# Design review: a nanobody against whitefly EIF1AD

The target is the probable RNA-binding protein EIF1AD from the whitefly Bemisia tabaci, and the sequence used may cover just one domain.

Target sequence: MTEPTAEQKIVKILSGKGNYLHEAELPDKTKFLISMPSKFRRNVWIKNGDFVIVDPIKEGNKVKGEISKVLTKDYIKYLRTANCWPEEFDEVKNEVSNRPPIEDSYSSSSSSDSE

The binder is a nanobody (VHH) of 126 residues. Numbering is sequential along each chain and follows no antibody scheme.

Starting design: QVQLQESGGGLVQAGGSLRLSCAASGGTISTYNMAWFRQAPGKAREFAAGIYGDSGITDYEDSVKGRFTISRDNAKNTMYLQMNSLKPEDTAVYYCAAVEDGIWIPLNRLSNYDYWGKGTQVTVSS

Predicted complex (target, then binder):
């Protein structure tokens, strides 16, 4: 497992577009088309919500990148440990920073001690 | 230098439809990234819909997705926002925005746009 290079981008798959193209987004919500290279087409399946590493295409018209690697759960865990994982991809809707204790979760965990 | 002018705003009842236009002059906008932003009374200006110039990929704020459709007519140098199933909370001044340099930037950031229209009022009554 290797870290992304300075030019590579970690992106989230949004939808398939046929012809081995996918719509993807960056952590900042920038959207673009990426291609699945022929070496992966027979052996690799990706779903909406999966994450991939892409190589940017400099001369691409509509297609801005090519998939270099499909990220498994273990690979994502490695990237978190290496401090290379974008936090934006872990955000839950309406998440407050530092996730302060919420009474619902706290009352659930402390109900065994004090009624 | 590109100048943008919105039109098509007005008063409409809830459930109704309006089509906004953003006409450009002083330059061709066929490859620009473009967007509609809206500002309700007492609120910050917020993203509604956008379109990338090179790919045609669109993006929508969640509250308008499925009801609003952004499109472009390059022959008329004009962008449109078709607004269907309008709700009172859609009441706002609607602004069109454009930027020539669009690679690797999100559509939903105010600071990414160089050219702005003066706005058109949309009012949706109950």

The target's site spans strands and loops. It mixes hydrophobic residues such as Leu26, Phe32 and Leu33 with many lysines, including Lys31 and Lys64, and the acids Glu23 and Asp28. The starting binder meets it through CDR2 and CDR3, with Trp104 lying against the target's Lys9, Leu26, Phe32 and Lys64.

All structures and outcomes here are computed, with each swap's effect inferred from a predicted interface rather than measured.

## 1. Arg109→Glu

In this model, Arg109→Glu appears to leave the binder worse at binding the target. Arg109, in CDR3, grazes the target's Asp28, and the mutant has no reliable pose. Putting a negative charge near that acid plausibly causes repulsion. The starting design remains the running best.

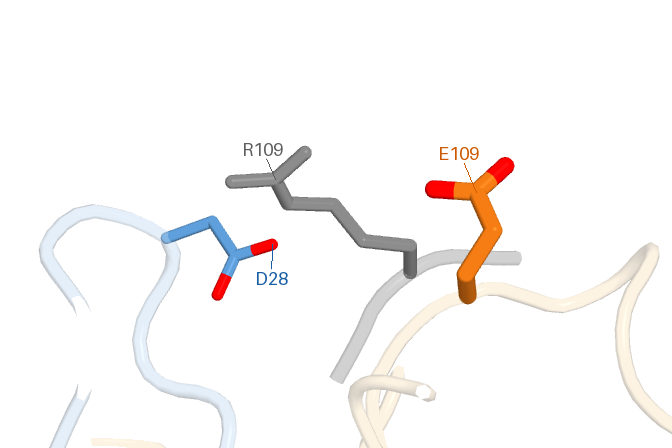
Arg109→Glu beside the target's Asp28, with the old side chain gray, the new one orange and target residues blue. Dashes in these pictures mark polar contacts in a single prediction; a bond that most other predictions lack is treated as absent in the text.

## 2. Ile105→Tyr

If Ile105→Tyr is introduced, binding is predicted to weaken. Ile105, in CDR3, hydrogen-bonds through its backbone to the target's Thr30. The mutant cannot be placed with confidence, perhaps because a large ring disturbs this stretch of the loop. Isoleucine stays.

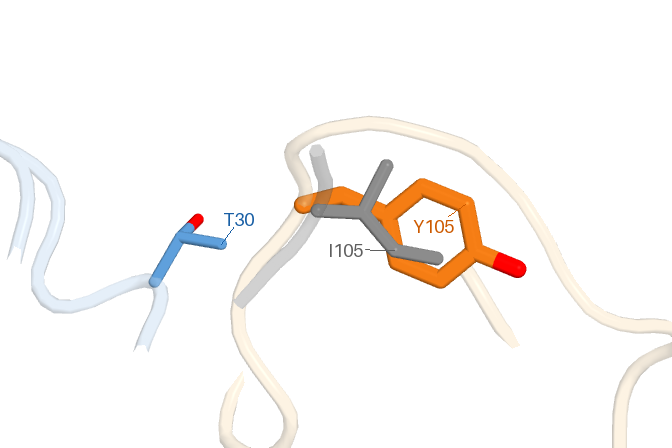
Ile105→Tyr, overlaid on the earlier pose, with the target's Thr30.

## 3. Thr58→Tyr and Arg109→Trp

Relative to the running best, Thr58→Tyr with Arg109→Trp weakens the predicted association. Thr58, in CDR2, only brushes the target's Lys31, as Arg109 does the target's Asp28. With both made aromatic, the pose becomes uncertain. Added bulk or the lost positive charge could be responsible, and neither swap is kept.

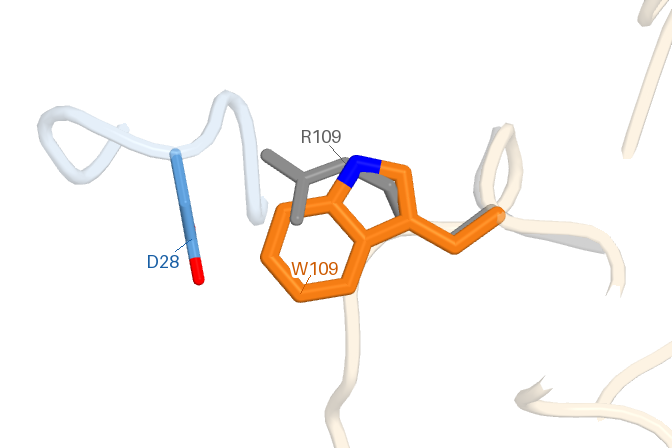
Arg109→Trp, overlaid on the earlier pose, with the target's Asp28.

## 4. Ile105→Thr

Here's the takeaway for Ile105→Thr: predicted binding improves. The backbone hydrogen bond to the target's Thr30 gives way to a light touch, so the contacts do not explain the gain. A smaller, polar side chain may simply sit more easily here. This mutant becomes the running best.

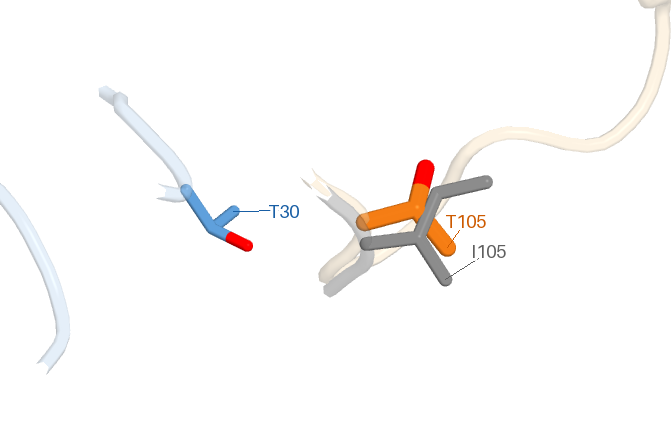
Ile105→Thr beside the target's Thr30.

## 5. Ser55→Met

Judged against the running best, Ser55→Met confers greatly diminished binding in the model. Ser55, in CDR2, lies at the margin of the target's Leu33 and Lys62, and the mutant finds no dependable pose. Methionine might seem a good partner for leucine, but there may be no room for its length. Serine stays.

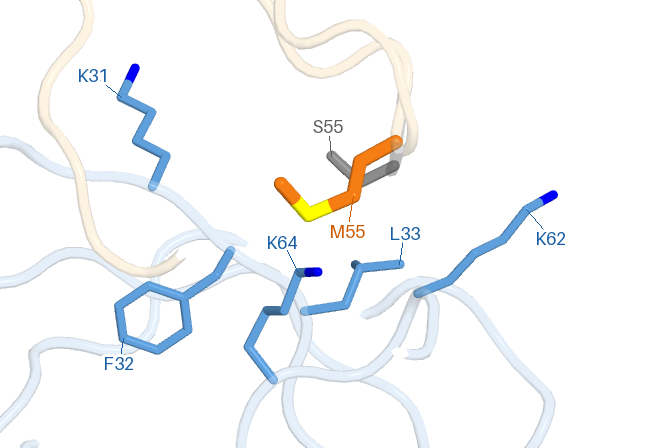
Ser55→Met among the target's Lys31, Phe32, Leu33, Lys62 and Lys64.

## 6. Asp54→Gly and Ser111→Gln

In this model, Asp54→Gly with Ser111→Gln appears to leave the binder better at binding the target. In CDR2, Asp54 gives up its salt bridge to the target's Lys64, and the glycine only skims the target's Asn61 and Lys62. Position 111, in CDR3, makes no lasting contact before or after.

The pose shifts, and the binder's Asp101 takes over the bridge to Lys64. Trp104 leaves that lysine for the target's Val54 and Asp55, while Pro106 loosens from the target's Asp28. Removing one acid may free the lysine for a better-placed partner, though neither swap is tested alone. Both enter the running best.

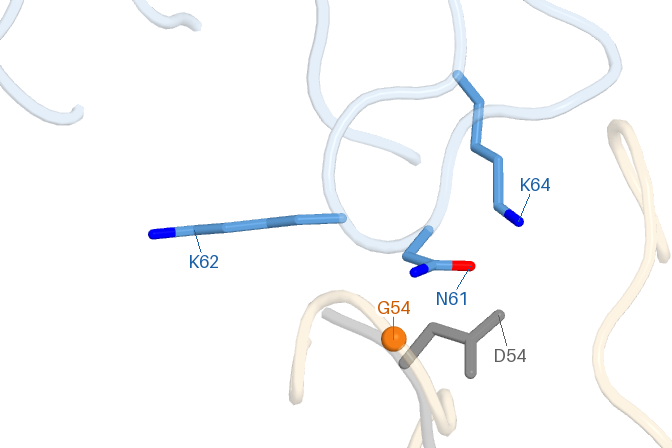
Asp54→Gly with the target's Asn61, Lys62 and Lys64.

## 7. Gly54→Glu, Ile57→Met and Gly102→Glu

If Gly54→Glu, Ile57→Met and Gly102→Glu are introduced, binding is expected to weaken sharply. Ile57, in CDR2, nestles against the target's Glu23, Lys31, Phe32 and Leu33, while the two glycines lie near the target's Lys62 and Lys64. No credible pose emerges. The acids look complementary to those lysines, but they may crowd the loops, or methionine may fit worse than branched isoleucine. All are dropped.

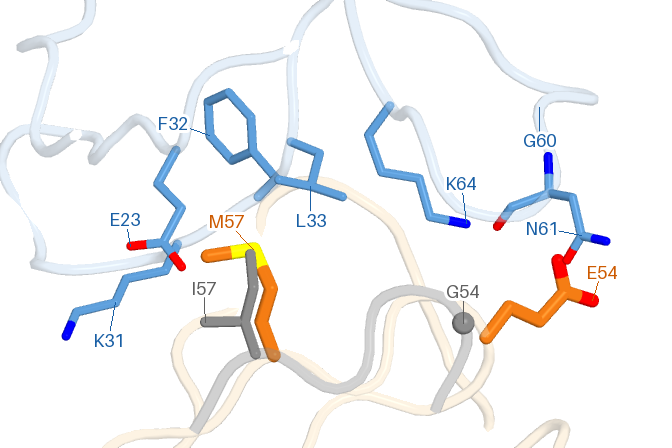
Ile57→Met and Gly54→Glu with target residues including Glu23, Lys31, Phe32, Leu33 and Lys64.

## 8. Tyr52→Arg and Gly54→Asp

Relative to the running best, Tyr52→Arg with Gly54→Asp greatly weakens the predicted association. Tyr52, in CDR2, rests against the target's Lys31 and hydrogen-bonds to its backbone. Arginine removes the ring and brings positive charge to a lysine-rich surface, a plausible reason why the pose is unresolved. The restored Asp54 may also contribute, and neither swap is retained.

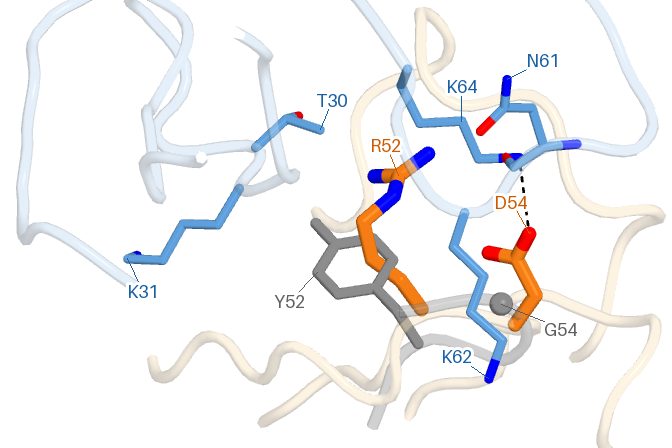
Tyr52→Arg and Gly54→Asp with the target's Thr30, Lys31, Asn61, Lys62 and Lys64.

## 9. Ser55→Asp, Asp59→Asn and Gly102→Pro

Here's the takeaway for Ser55→Asp, Asp59→Asn and Gly102→Pro: predicted binding deteriorates badly. In the running best, Ser55 sits against the target's Leu33, and Asp59, also in CDR2, forms a salt bridge with the target's Lys31. The mutant has no trustworthy placement. It puts a charge beside a leucine, neutralizes a bridging acid and stiffens CDR3 near the target's Lys64, any of which could hurt. The running best stands.

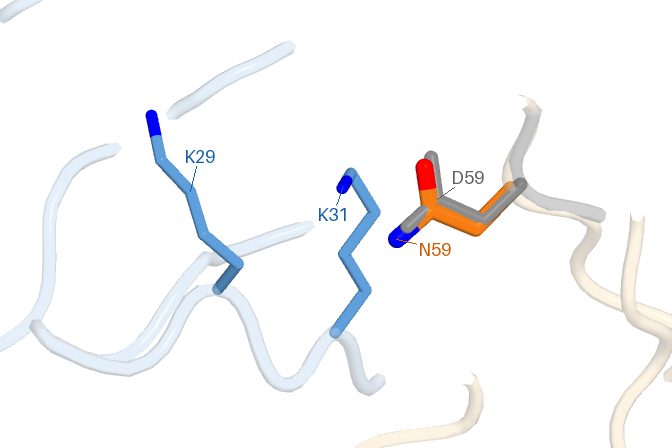
Asp59→Asn, overlaid on the earlier pose, with the target's Lys29 and Lys31.

## 10. Tyr52→Trp, Ile57→Asn and Pro106→Ile

Judged against the running best, Tyr52→Trp, Ile57→Asn and Pro106→Ile confer much poorer predicted binding. Tryptophan lacks the hydroxyl that probably bonds to the backbone of the target's Lys31, and asparagine offers little to the target's Phe32 and Leu33. Pro106 makes only glancing contact with the target's Asp28 and Thr30 but may shape CDR3. The pose is too uncertain to separate these effects, and none of the swaps is kept.

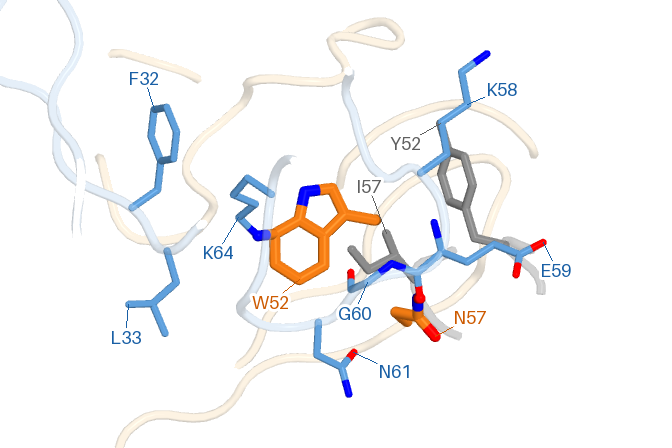
Ile57→Asn and Tyr52→Trp with target residues including Phe32, Leu33, Lys58 and Lys64.

## 11. Gly54→Asp and Asp101→Asn

In this model, Gly54→Asp with Asp101→Asn appears to leave the binder far worse at binding the target. Asp54 regains the salt bridge to the target's Lys64, while Asn101 loses consistent contact. Trp104 moves from the target's Val54 and Asp55 back to Lys64, the binder's Ile103 leaves that lysine, and Pro106 returns to the target's Asp28.

Lys64 has an acidic partner either way, so the result suggests that the bridge is better supplied from CDR3 than from CDR2. Gly54 and Asp101 stay.

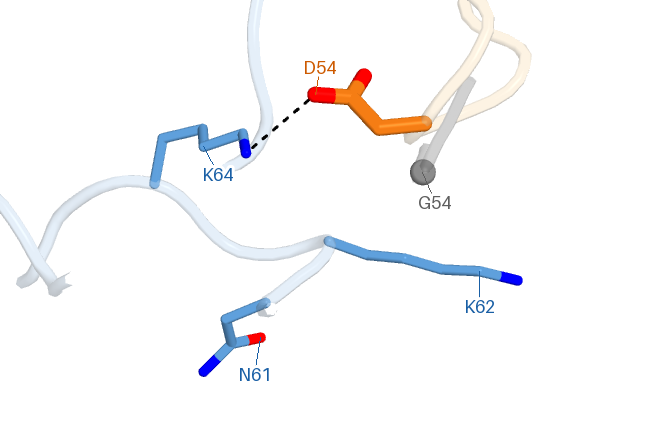
Gly54→Asp with the target's Asn61, Lys62 and Lys64.

## 12. Tyr52→Asp and Asn108→His

If Tyr52→Asp and Asn108→His are introduced, binding is predicted to fall steeply. Asn108, in CDR3, has no regular target contact, whereas Tyr52 holds the target's Lys31 by both packing and a hydrogen bond. The mutant does not dock convincingly. Losing the tyrosine is the likelier cause, since short aspartate suits lysine's charge but cannot match the ring's reach. Both swaps are discarded.

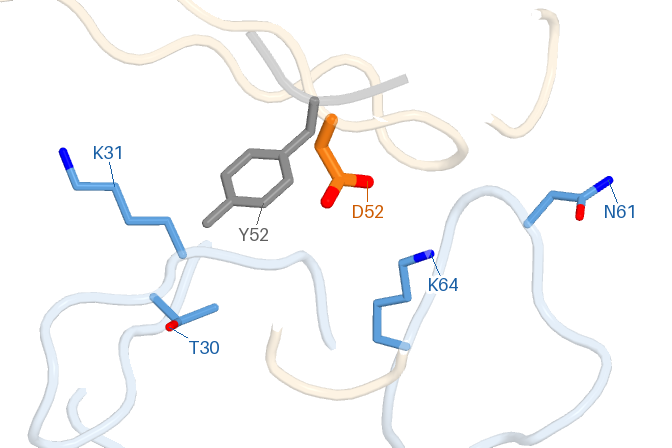
Tyr52→Asp with the target's Thr30, Lys31, Asn61 and Lys64.

## 13. Ile57→Val and Asp59→Gln

Relative to the running best, Ile57→Val with Asp59→Gln greatly weakens the computed association. Valine offers one carbon less to the target's patch around Phe32 and Leu33, and glutamine cannot form the salt bridge to the target's Lys31. Both swaps look mild, yet the pose is no longer well defined. Their shares of the loss are unknown, and neither goes forward.

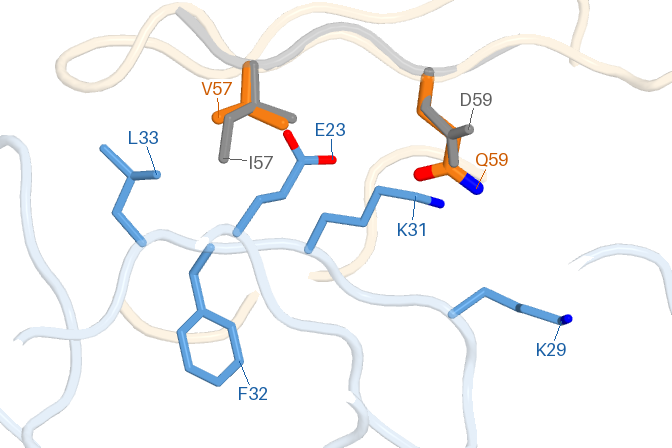
Ile57→Val and Asp59→Gln, overlaid on the earlier pose, with the target's Glu23, Lys29, Lys31, Phe32 and Leu33.

## 14. Thr105→Ile

Here's the takeaway for Thr105→Ile: modelled binding deteriorates. Both residues just brush the target's Thr30, and the original backbone hydrogen bond does not return. The result agrees with mutant 4, though again the contacts offer no explanation. Threonine stays in the running best.

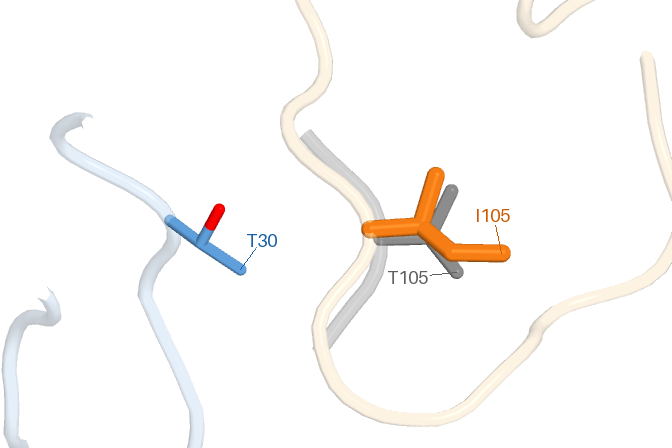
Thr105→Ile beside the target's Thr30, with the earlier binder overlaid on the new pose.

## 15. Ser55→Gly, Pro106→Ser and Asn108→Arg

Judged against the running best, Ser55→Gly, Pro106→Ser and Asn108→Arg confer greatly diminished binding in the prediction. Glycine removes the side chain that meets the target's Leu33, serine relaxes CDR3 near the target's Asp28 and Thr30, and arginine adds charge at a position without steady contact. The model settles on no clear pose. Loosening both loops may be costly, but no one swap can be blamed. None is kept.

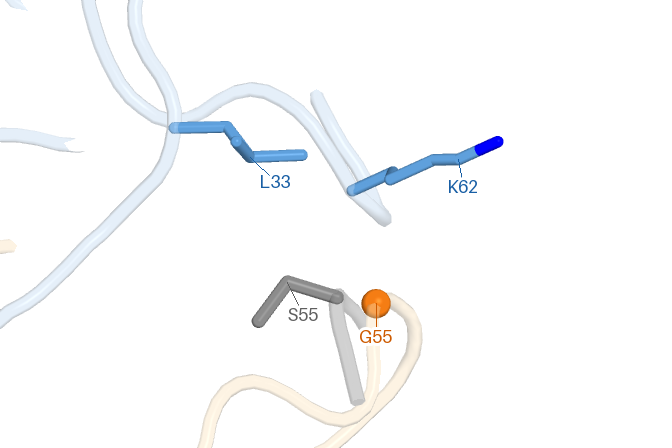
Ser55→Gly with the target's Leu33 and Lys62.

## 16. Thr105→Ile, Leu107→Val and Asn108→Tyr

In this model, Thr105→Ile, Leu107→Val and Asn108→Tyr together appear to leave the binder better at binding the target. Tyr108 hydrogen-bonds to the backbone of the target's Asp28, where asparagine made no stable contact. Ile105 still only grazes the target's Thr30, and position 107 remains out of steady contact.

Elsewhere, the binder's Tyr52 and Pro106 close against Thr30. Trp104 trades the target's Val54 and Asp55 for Lys64, which the binder's Ile103 releases. Because Thr105→Ile alone is unfavorable, the gain presumably depends on the other swaps. Tyrosine's longer reach is an appealing explanation, but it is not separated from Val107. All three swaps are carried forward.

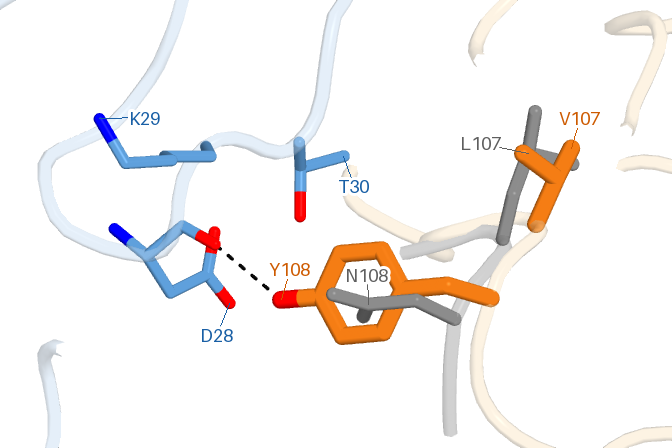
Asn108→Tyr and Leu107→Val with the target's Asp28, Lys29 and Thr30.

## The resulting design

Mutant 16 is the best overall. It is predicted to bind far better than the start, with a moderately confident interface. It carries Asp54→Gly, Leu107→Val, Asn108→Tyr and Ser111→Gln, with position 105 back at isoleucine.

Final design: QVQLQESGGGLVQAGGSLRLSCAASGGTISTYNMAWFRQAPGKAREFAAGIYGGSGITDYEDSVKGRFTISRDNAKNTMYLQMNSLKPEDTAVYYCAAVEDGIWIPVYRLQNYDYWGKGTQVTVSS

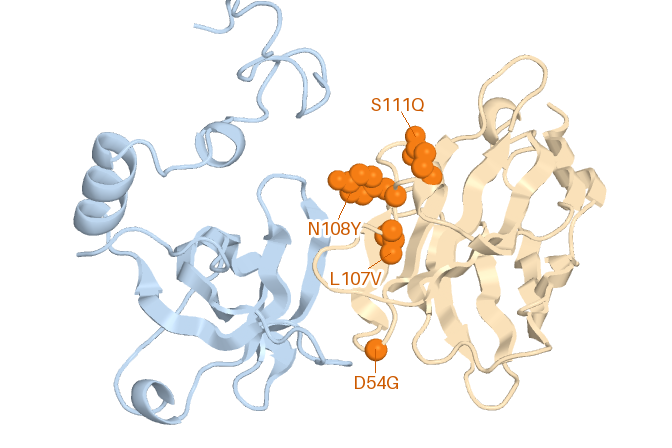
The whole final complex, with the target pale blue, the binder pale orange and side chains that differ from the start as orange spheres.

## What this target wants

In CDR2, the predictions favor Tyr52 against the target's Thr30 and Lys31, an acid at 59 for that same lysine, and hydrophobic Ile57 over the target's Glu23, Lys31, Phe32 and Leu33. They also favor a small serine at 55 beside the target's Leu33, and glycine at 54.

In CDR3, they favor Asp101 as the partner for the target's Lys64. Ile103 covers the target's Pro56 and Lys58, and Trp104 spans its Lys9, Leu26, Phe32, Pro56 and Lys64, although neither binder residue is ever swapped. Pro106 meets the target's Thr30, while Tyr108 and positively charged Arg109 hold the target's Asp28 through a backbone hydrogen bond and a salt bridge. At 105, threonine beats isoleucine in single swaps but is untested alongside Val107 and Tyr108.

Single swaps argue against glutamate at 109, tyrosine at 105 and methionine at 55. On evidence from combined swaps only, the predictions also disfavor replacing Tyr52, Ile57, Pro106 or Gly102, neutralizing Asp59 or Asp101, and returning an acid to position 54. Despite the target's many lysines, the favored designs rely on a few well-placed acids, and no mutant that adds another improves predicted binding.